Client: The target is a bacterial MaoC-like domain-containing protein.

Target sequence: MSLHTERFFEDYALGETGGGRSRTVDQSDVNTFAGLTMDFHPAHVDREFAQERFGGRLVHGVLTFGLVVGLTVEYNPRAVAYGYERVRFPGPVMAGDTITATSVVTELTEHRRPGIGLVTKRYTGVNQRAETVLSCLHILAVDRRD

Starting antibody Fv: VH: QVQLQESGAEVMKPGASVKISCKATGYGQTSLMTEWMKQRPGGGLEYIGEITQWQGITYYNEKFKGKATFTADTSSNTAYMQLSSLTSEDSAVYYCARDNGILDYWGQGTTLTVSS VL: DIELTQSPATLSVTPGDSVSLSCRASQSIGVALHWYQQKSHEPPRLLIKYASMLLSGIPSRFSGSGSGTDFTLSINSVETEDFGMYFCGQDKEDPRTFGGGTKLEIK

The two are predicted to dock like this:
Amino acid sequence: MSLHTERFFEDYALGETGGGRSRTVDQSDVNTFAGLTMDFHPAHVDREFAQERFGGRLVHGVLTFGLVVGLTVEYNPRAVAYGYERVRFPGPVMAGDTITATSVVTELTEHRRPGIGLVTKRYTGVNQRAETVLSCLHILAVDRRD
Amino acid sequence: QVQLQESGAEVMKPGASVKISCKATGYGQTSLMTEWMKQRPGGGLEYIGEITQWQGITYYNEKFKGKATFTADTSSNTAYMQLSSLTSEDSAVYYCARDNGILDYWGQGTTLTVSS
Amino acid sequence: DIELTQSPATLSVTPGDSVSLSCRASQSIGVALHWYQQKSHEPPRLLIKYASMLLSGIPSRFSGSGSGTDFTLSINSVETEDFGMYFCGQDKEDPRTFGGGTKLEIK
């Protein structure tokens, strides 16, 4: 049973899907993230403020982003993150929500450096009500087989 | 099943303003991000722009800046588009669509006729 | 802005025929191309996402192919309910843009 999925740039296909894993985000995750990042905005940590203004405590957008990346990761030792683009939060995530993440390969591009190809994936995170809460592009730098 | 219900057809005079609504209903229906499109008779679709409803953040295609204004009422799950300074060029069918990474559900369309 | 050029503008066929509709992008968009069907007096309906992925509930006679700049929507054995307009749309870059459409009509 492999712990890693070794893939070279040439092994990726346009339209290839990935992910499908889910995770519930609890207030404990939010509090830990707030402590790590120093973002203690009351929308995330003050139950009374958040309930009145948003209907519940908001999960940090970047925490949602990190979870979607983690829920779609394939543990490829030949790949590193090159960048992210167009990170958007079409809807909020509240503590207690469950996020399901999926991806699709939308672009395969040769990099100017020999031995590297760029795999672009569109990431989508949805909540338990089928509402999109995260959309972005994830660009992976992947070793070429040569 | 998600449904997007737009407000009814409008007949307007040049120079007026109109406000078109788009209400989302149904299971999984909270329209968190709404896109708006224009379609002239016999023509293709033009993207006007979008609103992230819960934040009120908008993006407008440069072609429609100053013409269209988006707002939303999150308590009623309704997005709005106002078109100002109407001319005959604004006569078209206007669609809202839910953006879930793709435009998976569309409203029925609002026909706008601007006549002198 | 990325321009999408659809051809032909009109395609006249008899039910049972197989057809292909073309969409060409002014620059590479990978597979960030989606196909919509629009029947008379109806809103567009998404048929295919990401060039080739059929949405749930769409008949298997529809298929999509292509990447980069050249894309094709194919209908194997056209049925009477398939007549109408077909649009391609891209979301690789802002603003989102659409092709001018192909009218599929009965001969």

Consultant: Every structure and binding outcome here comes from computational prediction rather than measurement.

Client: What does H:Y27→R + H:T52→I + L:Y50→G + L:D94→S do?

Consultant: Computed binding goes down. H: and L: mark the antibody's heavy and light chains, each numbered sequentially, and unprefixed residues are the target's. In the template, our best design so far, L:Y50 lies against V104, T106 and R122, hydrogen bonding to R122, while L:D94 forms salt bridges with R86 and R88. H:T52 rests on P90, and H:Y27 grazes Q128. The variant has no reliable pose. Losing both a ring and a paired charge could explain that, though the mutations cannot be separated.

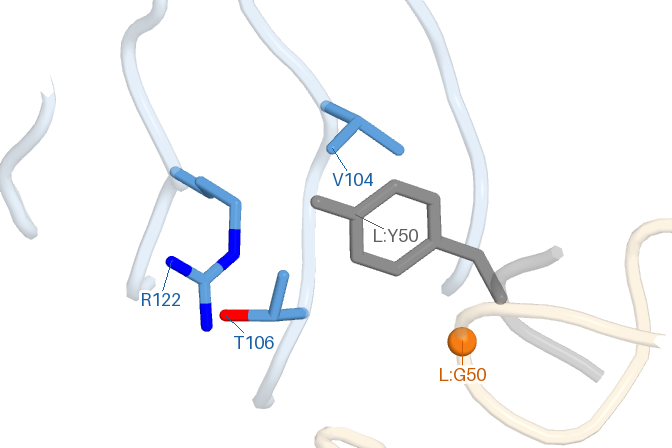
L:Y50→G near target V104, T106 and R122, with the old side chain gray, the new one orange and target residues blue. Throughout, dashed lines are the polar contacts of just the one model drawn; the discussion ignores those that don't recur across predictions.

Client: And L:G30→A alone?

Consultant: It ranks lower. This CDR-L1 glycine only brushes T106 and E107, yet alanine leaves the docking uncertain. The contacts don't explain it; perhaps the loop needs a backbone shape that glycine adopts more easily.

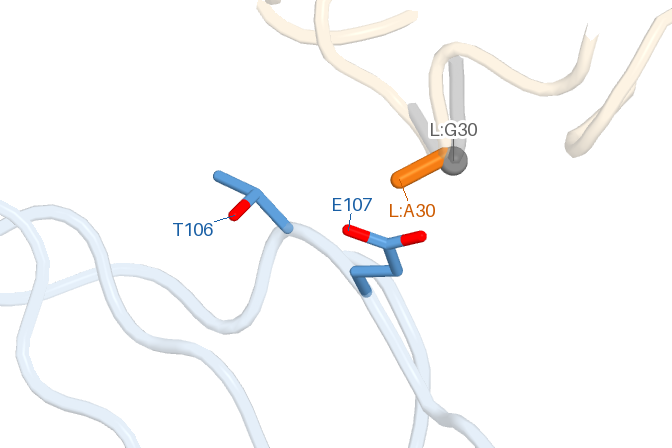
L:G30→A, overlaid on the template's pose, beside target T106 and E107.

Client: How about H:G28→Q + H:W54→I?

Consultant: Computed binding drops. H:W54 in CDR-H2 covers L58, G91 and P92 and hydrogen bonds to the backbone of F89 and P90, whereas H:G28 hardly reaches R129 and E131. No dependable pose emerges for the variant. Isoleucine lacks tryptophan's broad face and ring NH, making it the likelier cause, but glutamine may contribute.

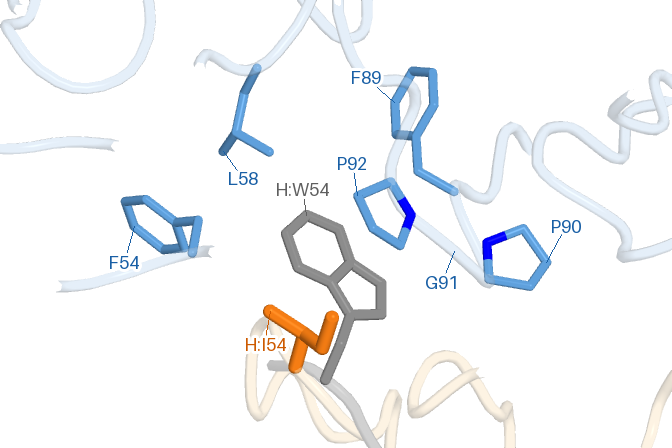
H:W54→I among target F54, L58, F89, P90, G91 and P92.

Client: What happens with H:T52→A + H:R98→T + L:G30→L + L:Y50→F?

Consultant: That variant ranks lower, with no settled placement. Phenylalanine keeps the ring of L:Y50 but lacks a hydroxyl for R122, and alanine offers P90 less surface. H:R98 only skimmed A130. Since L:G30 is also replaced, we cannot conclude that the hydroxyl matters.

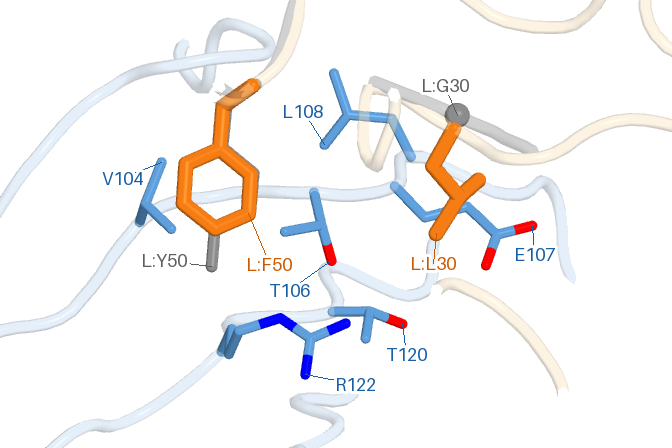
L:Y50→F + L:G30→L, overlaid on the template's pose, near target V104, T106, E107 and R122.

Client: H:E50→M + H:T52→K + H:N100→Q + L:Y50→R?

Consultant: Down goes computed binding, and the pose is unresolved. Methionine cannot keep the salt bridge from H:E50 to R88. Glutamine lengthens H:N100, which hydrogen bonded with A130 and T132. The new lysine and arginine add positive charge on a surface presenting R88 and R122, so repulsion is plausible.

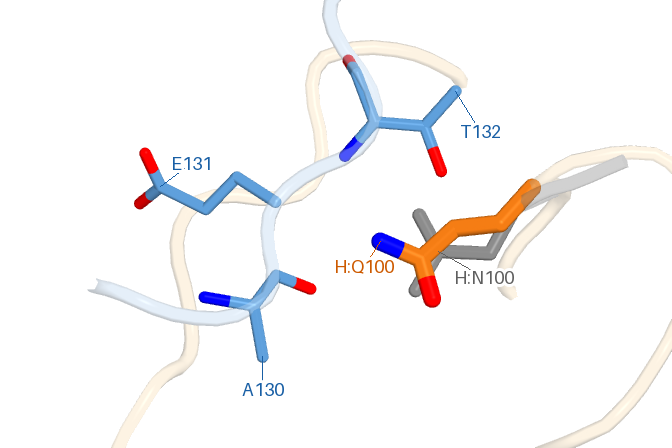
H:N100→Q, overlaid on the template's pose, near target A130, E131 and T132.

Client: What about H:M33→F + L:V31→L + L:Y50→D + L:D94→Y?

Consultant: It ranks below the template. H:M33 sat against P90, and L:V31 against L14 and T106, with a backbone hydrogen bond to T106. Their replacements change shape, while L:Y50 loses its ring and L:D94 its charge. Without a trustworthy pose, I cannot say which matters most.

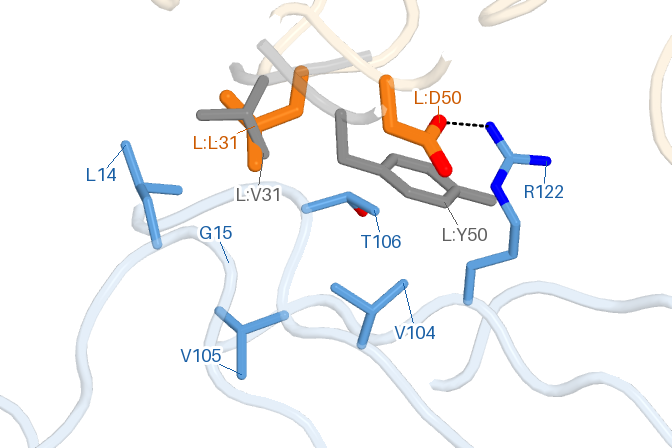
L:V31→L + L:Y50→D near target L14, V104, T106 and R122.

Client: What does H:L32→G give?

Consultant: Computed binding goes up, making this the new template. The CDR-H1 leucine touched P90, G91 and E131; glycine instead makes a backbone-to-backbone hydrogen bond with P90. H:T30 loses its hold on E131, yet the design still gains. Removing the side chain probably lets the loop settle closer to P90.

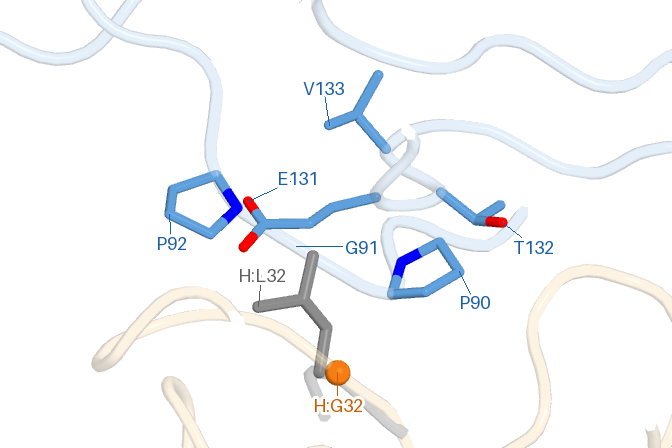
H:L32→G beside target P90, G91, P92 and E131.

Client: On that template, H:N100→Y + L:V31→N?

Consultant: Computed binding falls sharply, and no credible pose remains. H:N100 had a backbone hydrogen bond to T132, and tyrosine may be too bulky there. Asparagine puts a polar group where L:V31 met nonpolar L14 and T106's side chain. Either could be responsible.

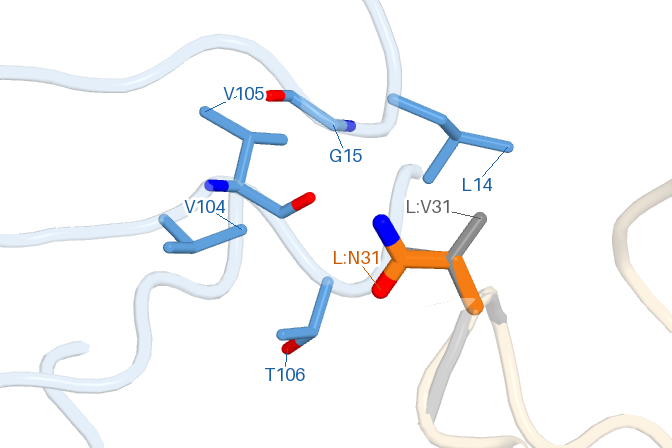
L:V31→N, overlaid on the template's pose, near target L14, V105 and T106.

Client: And L:A32→L + L:K92→Y?

Consultant: This ranks higher, and both mutations carry forward. L:A32 scarcely met R122, while leucine reaches T106 and packs there. In CDR-L3, tyrosine trades the lysine's salt bridge with E107 for a hydrogen bond and packing, keeping the backbone bond to R86. Elsewhere H:Y27 settles against R129, and H:N100 loses its backbone bond to T132. Fuller coverage of the T106–E107 strand may be the benefit, though neither mutation is isolated.

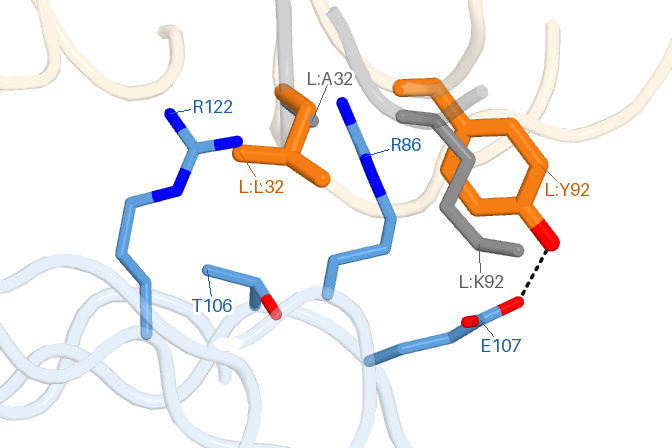
L:K92→Y + L:A32→L with target R86, T106, E107 and R122.

Client: How does H:G32→N + L:D91→T fare?

Consultant: It ranks far lower, with the binding mode undetermined. L:D91 held R122 through a salt bridge and a backbone hydrogen bond, and neutral threonine cannot supply the charge. H:G32 now only brushes P90, but asparagine restores a side chain where removing one helped. Both could hurt.

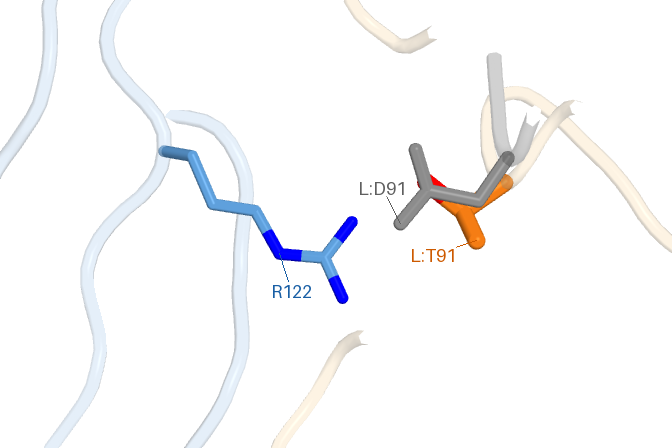
L:D91→T beside target R122.

Client: What of H:Y27→A + H:G32→F + L:V31→H + L:Y92→H?

Consultant: There is a large drop in computed binding. Alanine removes the ring lying along R129, A130 and E131, and phenylalanine may crowd P90. Histidines replace the valine against L14 and T106 and the tyrosine bonded to E107. The variant docks too uncertainly to show what the new residues touch.

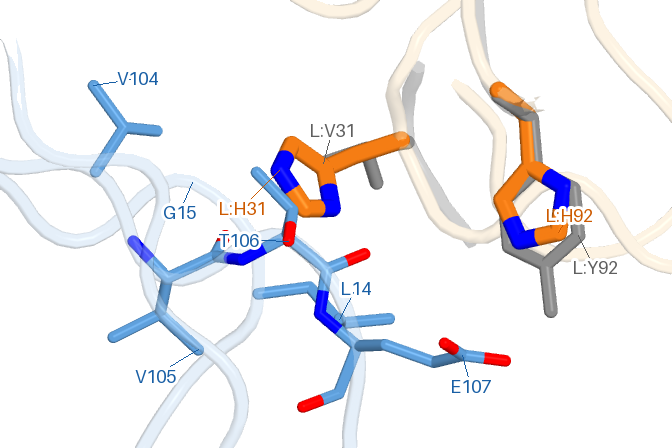
L:V31→H + L:Y92→H, overlaid on the template's pose, near target L14, T106 and E107.

Client: H:N100→H + H:G101→S + L:G30→S + L:Y50→I?

Consultant: It ranks far below the template. Histidine gives up the asparagine's bond and packing with T132, merely grazing P90 and S135. Isoleucine keeps V104 but loses T106 and R122. L:V31 also loses its backbone bond to T106, and L:Y92 its packing on E107. There are gains: H:S101 bonds to R122, as the glycine's backbone did, L:S30 engages T106 and E107, and L:L32 reaches R122. These apparently cannot offset the losses.

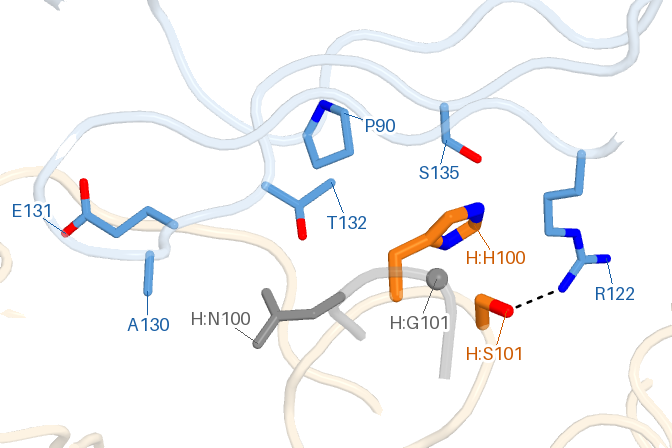
H:N100→H + H:G101→S near target P90, R122, T132 and S135.

Client: What about just L:V31→I?

Consultant: Computed binding rises, so isoleucine joins the template. Like valine, it packs against L14 and T106 and keeps the backbone bond to T106, while L:M53 shifts from T17 to G15. The contacts don't clearly explain the gain. Isoleucine may fill the space better while preserving valine's branching near the backbone, which leucine, asparagine and histidine lack.

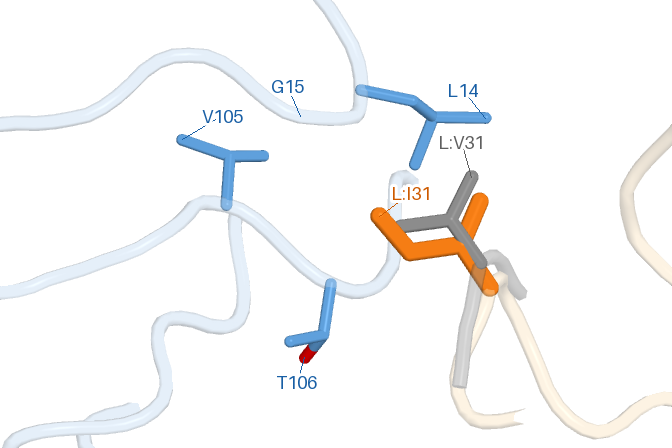
L:V31→I beside target L14, G15, V105 and T106.

Client: And H:Q29→S + H:S31→A + H:M33→I + H:N100→D?

Consultant: The variant ranks higher and becomes the template. H:Q29 had no lasting contact, but H:S29 bonds to E131 through its backbone. H:A31 packs on E131 where serine hydrogen bonded, and H:I33 keeps methionine's contact with P90. In CDR-H3, aspartate leaves the asparagine's partner, T132, to lean on P90 and bond to S135. The loops may fit better around P90 and E131, but the credit belongs to the group.

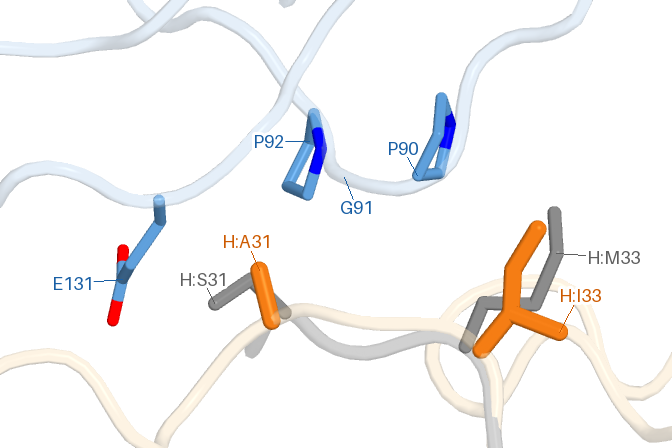
H:S31→A + H:M33→I near target P90, G91, P92 and E131.

Client: What does H:A31→S + H:I33→E + H:D100→N + L:I31→V do?

Consultant: Computed binding goes down, so the template stays. Serine makes only glancing contact with E131, and asparagine swaps P90 and S135 for a backbone bond to T132. Glutamate still meets P90, but a charge probably suits that nonpolar ring poorly. Valine keeps isoleucine's contacts, and L:M53 regains T17, but this reverses a mutation that helped alone.

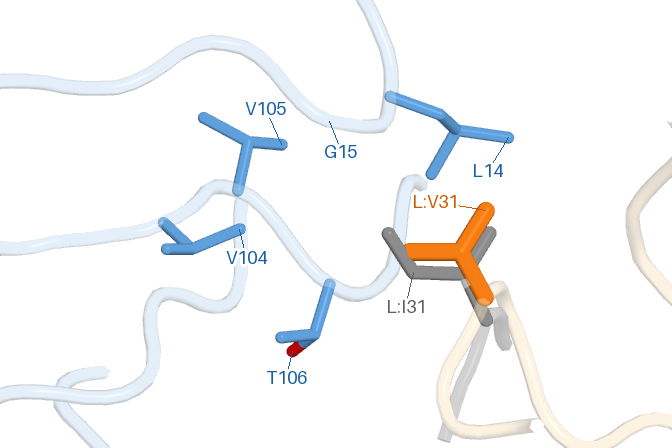
L:I31→V near target L14, G15, V104, V105 and T106.

Client: Which design is best overall?

Consultant: The one carrying H:Q29→S + H:S31→A + H:L32→G + H:M33→I + H:N100→D + L:V31→I + L:A32→L + L:K92→Y. It ranks far above the start, with a confidently predicted interface.

Final sequence: VH: QVQLQESGAEVMKPGASVKISCKATGYGSTAGITEWMKQRPGGGLEYIGEITQWQGITYYNEKFKGKATFTADTSSNTAYMQLSSLTSEDSAVYYCARDDGILDYWGQGTTLTVSS VL: DIELTQSPATLSVTPGDSVSLSCRASQSIGILLHWYQQKSHEPPRLLIKYASMLLSGIPSRFSGSGSGTDFTLSINSVETEDFGMYFCGQDYEDPRTFGGGTKLEIK

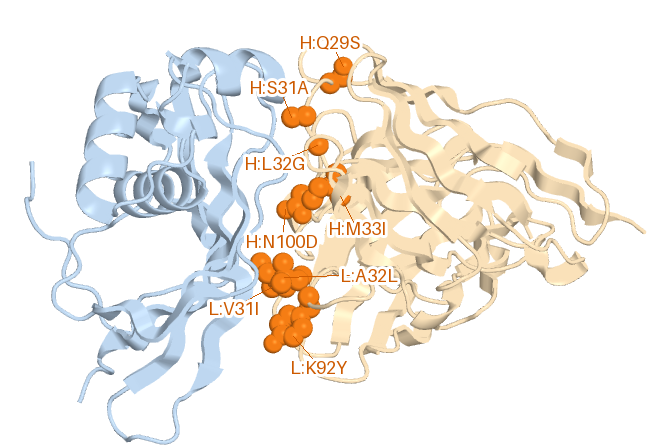
The whole final complex, with the target pale blue, the antibody pale orange and side chains that differ from the start as orange spheres.

Client: So what does this target want from a binder?

Consultant: Around the F89–P92 loop, the predictions favor tryptophan at H:54, compact uncharged side chains at H:33 and H:52, and glycine at H:32. Small residues at H:29 through H:31 meet E131, tyrosine at H:27 rests on R129, and aspartate at H:100 reaches S135.

Around L14 and the V104–E107 strand, they favor branched hydrophobic residues at L:31 and L:32 and tyrosines at L:50 and L:92. Aspartates at L:91 and L:94 balance R122 and R86.

They disfavor replacing L:G30, adding bulk at H:32 or H:100, placing polar residues at L:31, and removing the contacting rings or light-chain aspartates. The evidence is firmest for the glycines at H:32 and L:30 and the isoleucine at L:31, where single mutations were compared; the rest is inferred from contacts and combined mutations.